Interviewer: The target is endonuclease III from Methanomicrobiales: MDKGVYCLIFQNRARTIRIGQLGTREFAAGWHLYVGSARGSGGLARAERHIRLFFKRDRPPRWHVDYLLLDPGFSLRAIAASPTTRDLECDLARALGGASVPGFGCSDCSCPSHLFFRPEEPAAAVMAGFLAVGLHARITTIKNEHDNVRI

The starting minibinder is: MLKEFLKEFIKFAKMLEEIAKSKGKKAKKAVAKLKAIPPEKLYAFFDLQNILEKYEIKVEDLQ

Computed backbone of the complex, before any changes:
């Protein structure tokens, strides 16, 4: 309720994107998994903020993930989320693993990356990753630009 | 058919329980079965799971 971890599931075509101060990164066509967490009264309010930015495109990018949310080659397809008071963001990132984008989303932790590539649709892998850290993910599909997304 | 979909959903729910309870090779086998589900069907299972949670319906009550 008040805190949680989440994973954004992007599908993308091949792209080269400047990610703020991280610099230019190449993204292979496929899928990308971004792991985050939220604190405060809303718990998963940051995940909702990401959904809003993806649809409204009403602010310049601030965080690394904003460059993906705003890039026309990336589509936010689903969000996996779980309420938890445990500090499991990095544990979830490690449990997902695989090919990663070094330094992405890592300003305040020791993990090498919070963004992971998958060549195939990754929802089963995401569910397995949440289960591996003791969480049951609620996965919600992002279907259309005009659909409301609920977490 | 709806009856067959619910039967498959119950199998899916058991796979998740196996992953949560198990270690090592047994858990890896359950993950492999989960990954073999076609993505469109897997997302339909997530939708049903979300509905059941919203209305506080237990999977065992679907049998």
């Amino acid at each position: 309720m008040d805190k949680g971890v989440y994973c954004l599931i992007f599908q993308n075509r091949a792209r080269t994107i400047r990610i703020g101060q991280l610099g230019t990164r190449e993204f292979a066509a496929g899928w990308h998994l971004y792991v985050g967490s939220a604190r405060g009264s809303g718990g998963l309010a940051r995940a909702e903020r990401h959904i809003r930015l993806f649809f409204k495109r009403d602010r310049p990018p601030r965080w690394h993930v904003d460059y993906l949310l705003l890039d026309p080659g990336f589509s936010l397809r689903a969000i996996a989320a779980s309420p938890t008071t445990r500090d499991l963001e990095c544990d979830l990132a490690r449990a997902l693993g695989g090919a990663s984008v070094p330094g992405f989303g890592c300003s305040d932790c020791s993990c090498p990356s919070h963004l992971f590539f998958r060549p195939e649709e990754p929802a089963a892998a995401v569910m397995a990753g949440f289960l591996a850290v003791g969480l049951h993910a609620r996965i919600t599909t992002i279907k259309n630009e005009h659909d409301n997304v609920r977490i | 058919m709806l009856k067959e979909f619910l039967k498959e959903f119950i199998k899916f729910a058991k796979m998740l329980e196996e992953i949560a309870k198990s270690k090592g090779k047994k858990a890896k086998k359950a993950v492999a079965k989960l990954k073999a589900i076609p993505p469109e069907k897997l997302y339909a299972f997530f939708d049903l799971q979300n509905i059941l949670e919203k209305y506080e319906i237990k999977v065992e009550d679907l049998q």

Designer: All structures and binding changes here are computed predictions, with no measurement to confirm them.

Interviewer: The first mutant changes binder Ile19 to Met in helix 1 and Gln49 to Asn in helix 3. Ile19 rests against target Leu131, and Gln49 hydrogen-bonds to target His136. How does its binding compare with the start?

Designer: It is predicted to bind far worse, so the start remains our baseline. No reliable bound arrangement emerges, and neither change can be blamed individually.

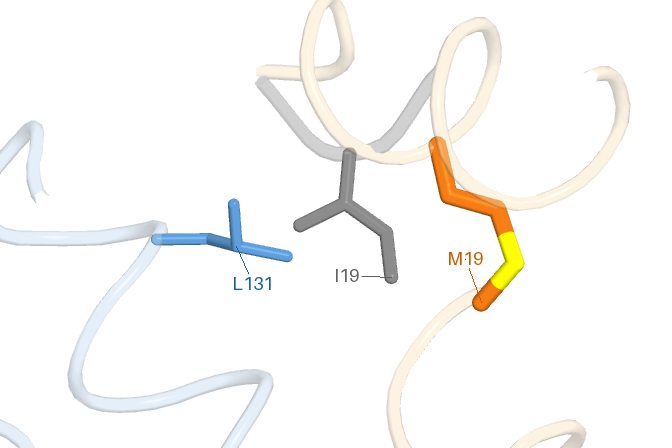
Binder Ile19 to Met near target Leu131, with the old side chain gray, the new one orange and target residues blue. The close-ups each come from a single predicted structure, whose polar contacts are dashed; the text goes by what most predictions agree on, which may be fewer bonds.

Interviewer: In binder helix 3, Leu42 touches target Ala123 and Ala124, Phe46 touches target Ala123, Met127 and Ile139, and Glu53 salt-bridges target Arg138. Should I expect Leu42 to Tyr, Phe46 to Lys and Glu53 to Gly to boost binding?

Designer: No, expect a steep decline, with no dependable placement on the target. Putting charge on a nonpolar patch, crowding the alanines and removing the salt bridge could all contribute.

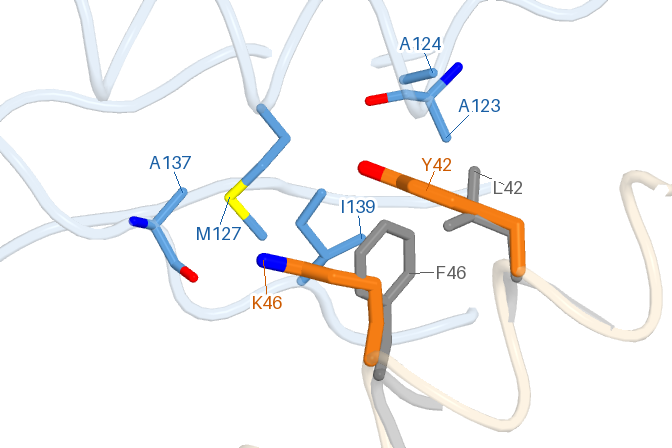
Binder Phe46 to Lys and Leu42 to Tyr near target Ala123, Ala124, Met127 and Ile139.

Interviewer: Binder Leu16, in helix 1, lies against target Leu131. Is Leu16 to Phe likely to reinforce the interaction?

Designer: No, it is predicted to undermine it. The ring meets target Met127 and the binder shifts. Binder Ile19 leaves target Leu131 for Met127 and a backbone hydrogen bond to His136. The ring may be too bulky for the original fit.

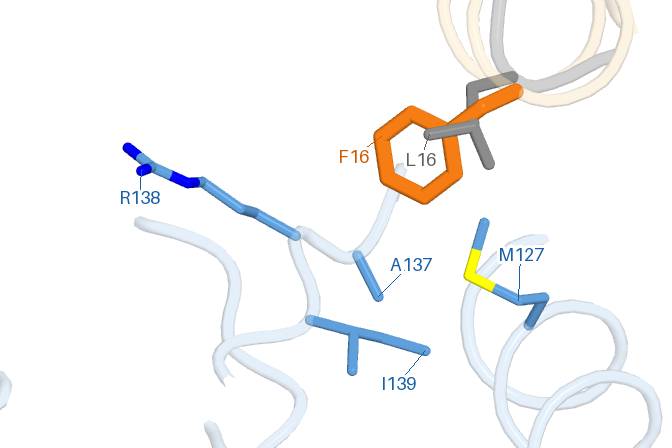
Binder Leu16 to Phe near target Met127, Ala137, Arg138 and Ile139.

Interviewer: Binder Lys35, in helix 2, touches target Ala124 and Ala125. True or false: Lys35 to Val weakens binding.

Designer: True, predicted binding becomes much weaker. Valine reaches only target Ala124, and binder Leu16 trades target Leu131 for His136. A short side chain that branches beside the backbone probably offers too little reach and suits the helix poorly.

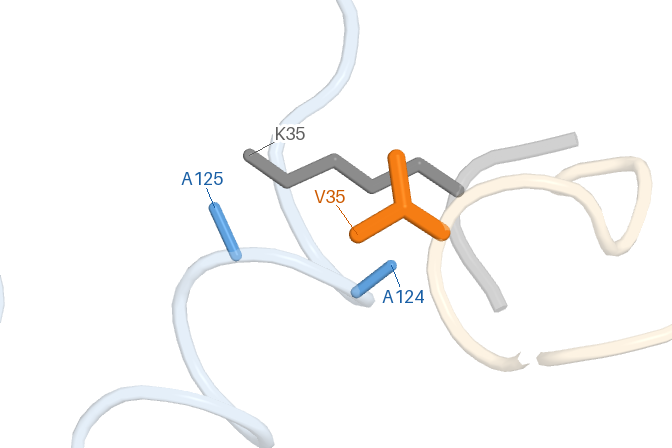
Binder Lys35 to Val beside target Ala124 and Ala125.

Interviewer: Back to binder Phe46, on target Ala123, Met127 and Ile139. Is the Phe46 to Leu mutant a stronger binder than the baseline?

Designer: No, it is computed to be far weaker, and its position on the target is uncertain. Leucine is still hydrophobic, which suggests that this patch needs the ring's size or flat shape too.

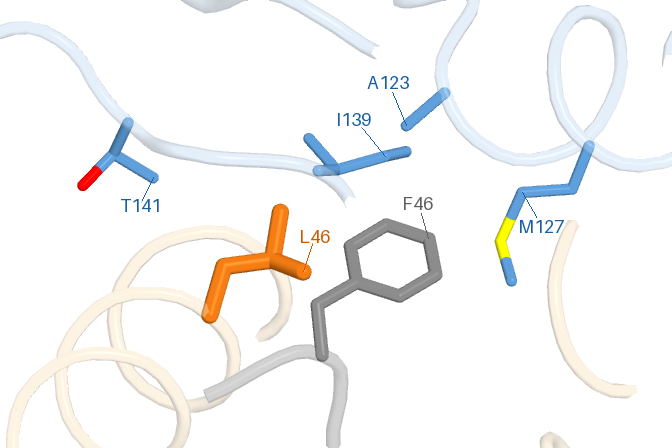
Binder Phe46 to Leu near target Ala123, Met127, Ile139 and Thr141.

Interviewer: Binder Leu34, in helix 2, sits against target Ala124 and Met127. Does Leu34 to Ile help or hurt?

Designer: It hurts predicted binding badly. Isoleucine keeps those partners, and binder Asp47 gains a hydrogen bond to target Thr141, but binder Leu16, Lys35 and Leu42 all lose contacts. Moving the branch toward the backbone may disturb the surrounding fit.

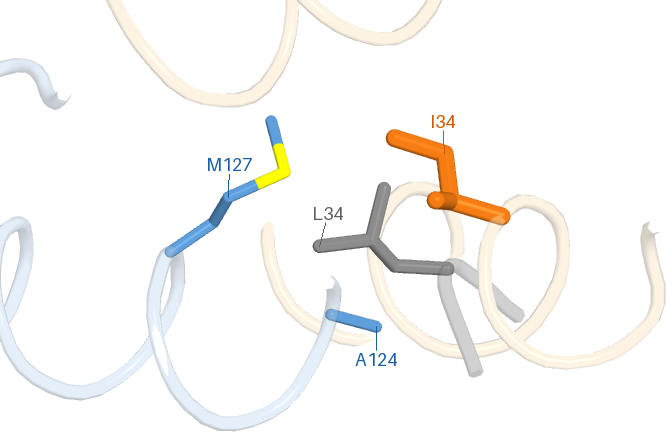
Binder Leu34 to Ile beside target Ala124 and Met127.

Interviewer: Binder Ile19 touches target Leu131, Pro39 in binder helix 3 touches target Glu121, and binder Glu53 pairs with target Arg138. Following Ile19 to Val, Pro39 to Tyr and Glu53 to Gln, how does binding compare?

Designer: It is predicted to be worse than the baseline. Tyrosine contacts target Trp31 and Glu121 and hydrogen-bonds to Arg77. The binder shifts, valine's backbone bonds to target His136, and glutamine replaces the salt bridge with a hydrogen bond. The new contacts may not repay the packing lost at target Leu131.

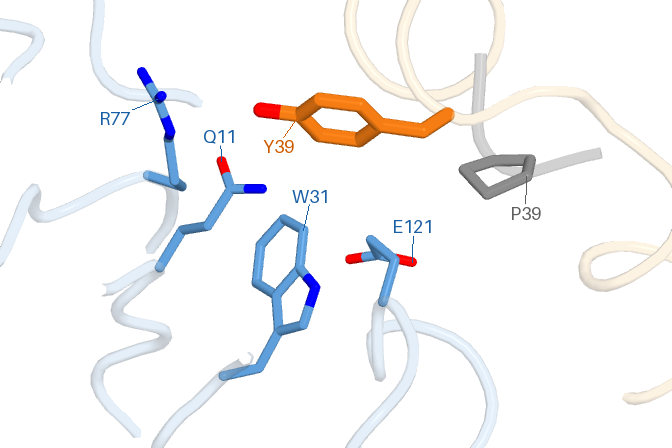
Binder Pro39 to Tyr near target Gln11, Trp31, Arg77 and Glu121.

Interviewer: Binder Ala20, in helix 1, only grazes target Leu131, while binder Leu42 covers target Ala123 and Ala124. Should I expect a boost from Ala20 to Phe with Leu42 to Val?

Designer: No, expect a large decline. The binder moves, with phenylalanine against target His136 and valine just brushing target Glu121. Either the rigid ring or the shortened side chain could be responsible.

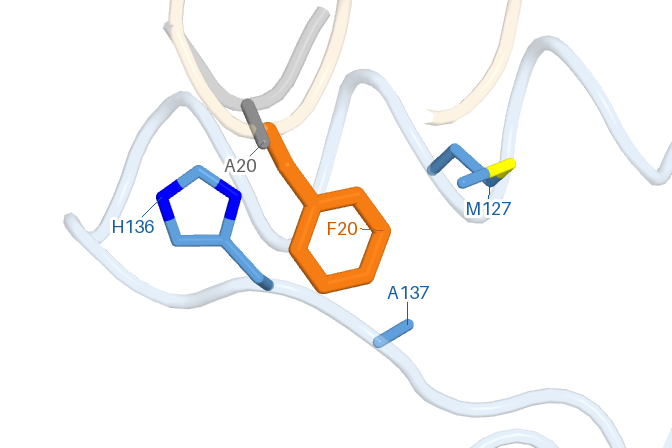
Binder Ala20 to Phe near target Met127, His136 and Ala137.

Interviewer: Take binder Ala20 again, hardly reaching target Leu131. Is Ala20 to Leu alone likely to reinforce the interaction?

Designer: Yes, reinforcement is predicted, and this becomes the baseline. Leucine contacts target Leu131, Leu135 and His136. Binder Leu16 gains target Met127 and binder Leu34 gains target Ala128, although binder Lys35 loses its packing. Leucine probably fills space that alanine leaves open where the target helix runs into a loop.

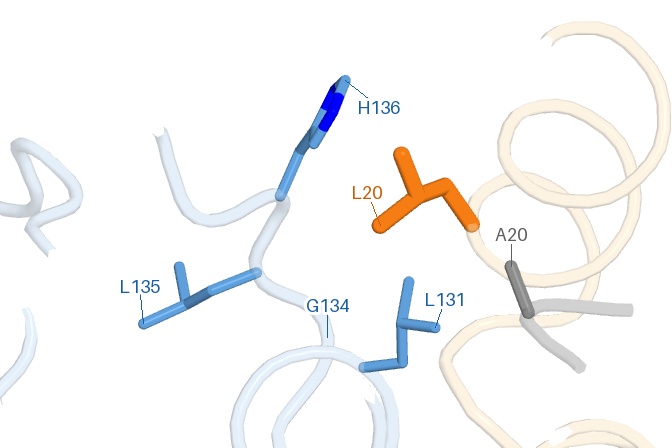
Binder Ala20 to Leu near target Leu131, Gly134, Leu135 and His136.

Interviewer: With binder Leu20 now against target Leu131, Leu135 and His136, true or false: Leu20 to Asp weakens binding.

Designer: True, modelled binding is far weaker. Aspartate retains only target His136, and binder Leu16 loses target Met127 and Leu131. A short, charged group is probably a poor cover for this largely nonpolar surface, so Leu20 stays.

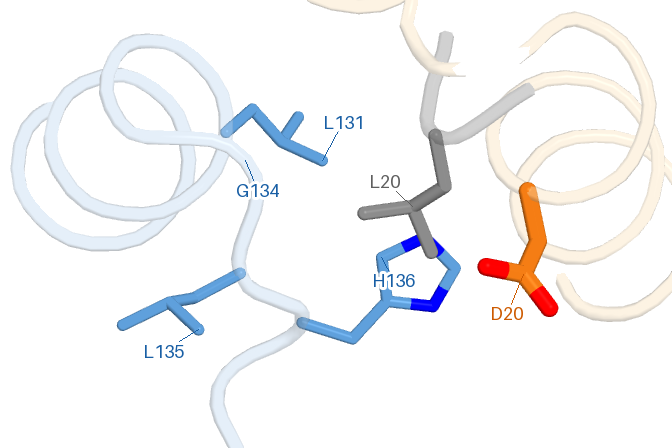
Binder Leu20 to Asp near target Leu131, Gly134, Leu135 and His136.

Interviewer: Binder Phe46 still touches target Ala123, Met127 and Ile139. Is the Phe46 to Tyr mutant stronger than the baseline?

Designer: No, it is predicted to be much weaker. The ring keeps target Met127 and Ile139 but loses Ala123. The added hydroxyl may not fit, or may be costly to bury without a hydrogen-bond partner.

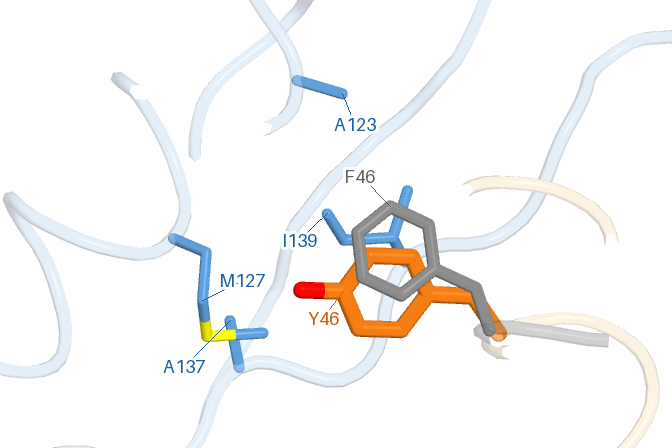
Binder Phe46 to Tyr near target Ala123, Met127, Ala137 and Ile139.

Interviewer: Binder Glu8, in helix 1, has no lasting target contact. Binder Lys35 now just skims target Ala124, and binder Gln49 hydrogen-bonds to target His136. Does combining Glu8 to Asp, Lys35 to Phe and Gln49 to Glu help or hurt?

Designer: It helps predicted binding, and all three enter the baseline. Phenylalanine spreads over target Ala124, Ala125 and Ala128, whose small side chains plausibly leave room for a ring. Glutamate keeps the hydrogen bond and adds a salt bridge to target Arg138, while aspartate makes no steady contact. Both the packing and the charge pair could matter, but their effects aren't separated.

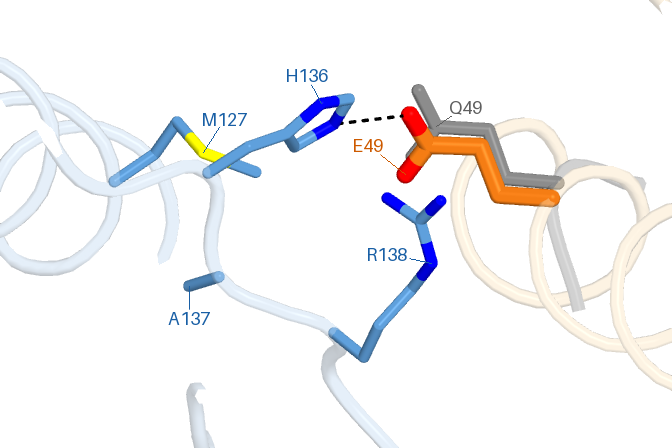
Binder Gln49 to Glu near target Met127, His136, Ala137 and Arg138.

Interviewer: Glu56 sits in a binder loop without a regular target partner. Following Glu56 to Gly, how does binding compare?

Designer: It is computed to be worse than the baseline. Glycine has no partner either, yet binder Leu34 loses target Ala124 and binder Phe46 loses target Ala123. Local contacts don't explain this, though a looser loop might.

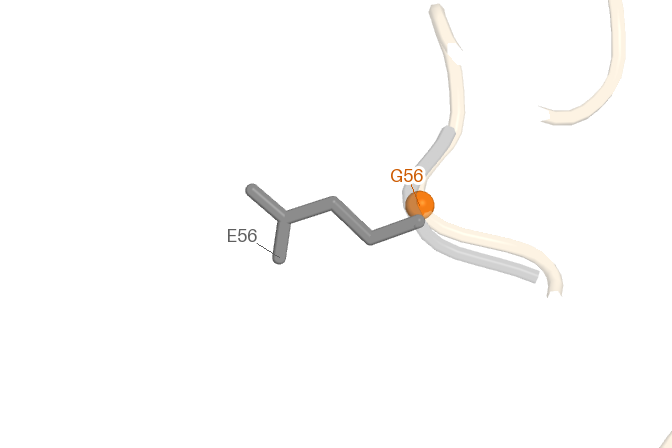
Binder Glu56 to Gly, with no target residue near enough to draw.

Interviewer: Binder Ala13, in helix 1, makes no consistent target contact, and binder Glu53 salt-bridges target Arg138. Should I expect Ala13 to Glu with Glu53 to Asp to boost binding?

Designer: Yes, a boost is predicted, and both join the baseline. The new glutamate lightly touches target His136. Aspartate keeps the salt bridge and also lies against target Arg138, while binder Glu49 swaps its own bridge for packing there. The shorter acid may fit more snugly, or the added negative charge may help.

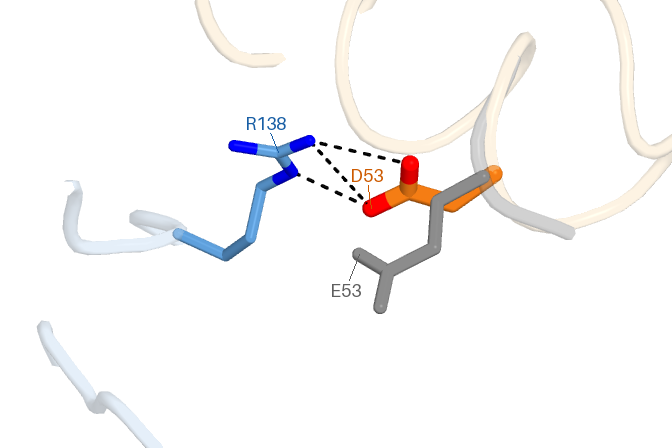
Binder Glu53 to Asp beside target Arg138.

Interviewer: Binder Glu13 brushes target His136, Phe35 covers target Ala124, Ala125 and Ala128, and Asp53 pairs with target Arg138. Are the binder changes Glu13 to Lys, Phe35 to Lys and Asp53 to Glu likely to reinforce the interaction?

Designer: No, they are expected to undermine it. Binder Lys13 puts positive charge near target Arg138, binder Lys35 reaches only target Ala124, and binder Glu53 keeps the salt bridge without the packing. Repulsion and reduced coverage are both plausible causes.

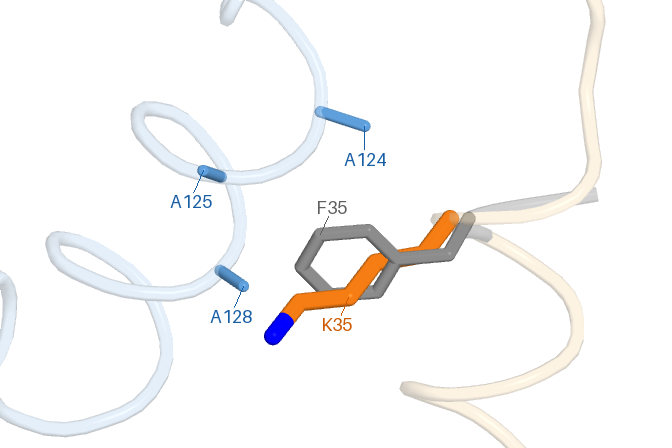
Binder Phe35 to Lys beside target Ala124, Ala125 and Ala128.

Interviewer: Binder Leu34 contacts target Ala124, Met127 and Ala128. True or false: Leu34 to Val weakens binding.

Designer: True, and the predicted loss is large. Valine keeps target Ala124 and Met127, leaving Ala128 to binder Val31. Together with the isoleucine result, this suggests that branching next to the backbone suits this helical position poorly.

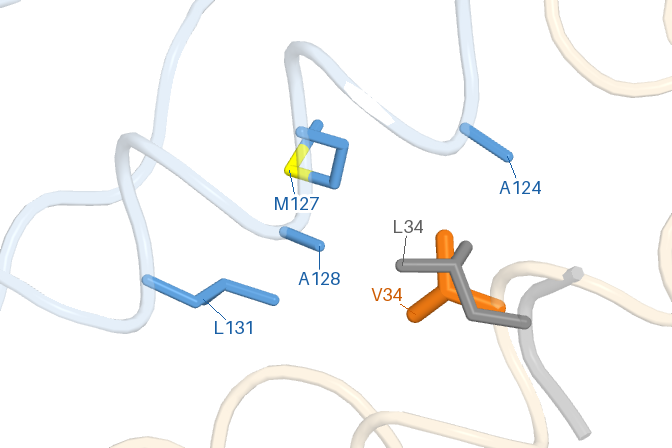
Binder Leu34 to Val near target Ala124, Met127, Ala128 and Leu131.

Interviewer: Binder Leu16 now touches target Met127 and His136, Phe46 sits on target Ala123, Met127 and Ile139, and Asp53 pairs with target Arg138. Is a mutant with Leu16 to Asn, Phe46 to His and Asp53 to Pro a stronger binder?

Designer: No, it is predicted to be far weaker. Asparagine hydrogen-bonds to target His136 but leaves Met127, histidine loses target Ala123, and proline scarcely reaches target Arg138. Reduced hydrophobic packing, the missing salt bridge and a proline within a helix could each cost something.

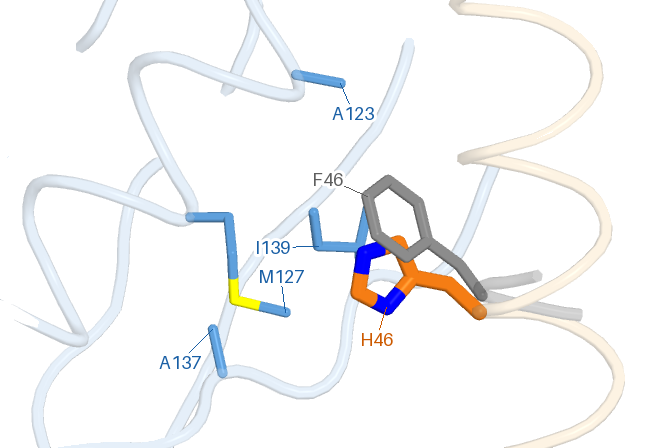
Binder Phe46 to His near target Ala123, Met127, Ala137 and Ile139.

Interviewer: Which design comes out best overall?

Designer: The one carrying Glu8 to Asp, Ala13 to Glu, Ala20 to Leu, Lys35 to Phe, Gln49 to Glu and Glu53 to Asp. It is predicted to bind far better than the start, with a confidently modelled interface.

Its sequence is: MLKEFLKDFIKFEKMLEEILKSKGKKAKKAVAKLFAIPPEKLYAFFDLENILDKYEIKVEDLQ

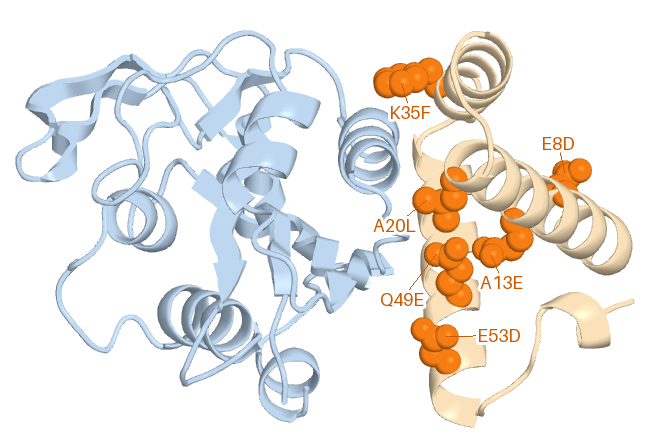
The final complex, with the target pale blue, the binder pale orange and side chains that differ from the start as orange spheres.

Interviewer: What does this target want from a binder?

Designer: The predictions favor well-fitted hydrophobic cover along the target helix from Ala123 to Leu131. On the binder, that means leucine at 16 and 34 and phenylalanine at 46 around target Met127, with Ile19 and Leu20 against target Leu131. Leu20 is the only gain shown by a single change. Binder Phe35 appears to suit the target's alanines, though it arrives with other changes.

Around this core, the favored design keeps binder Pro39, Leu42 and Tyr43 near target Glu121, Ala123 and Ala124, and binder Asn50 hydrogen-bonded to the backbone of target Ile139. Acids at binder positions 49 and 53 face target His136 and Arg138, with another nearby at 13, all supported only in combinations.

The predictions disfavor aspartate at binder position 20, phenylalanine at 16, valine at 35, glycine at 56 and possibly positive charge near target Arg138. They also warn against seemingly conservative swaps in the core: isoleucine or valine at 34, and leucine or tyrosine at 46, all sharply reduce modelled binding.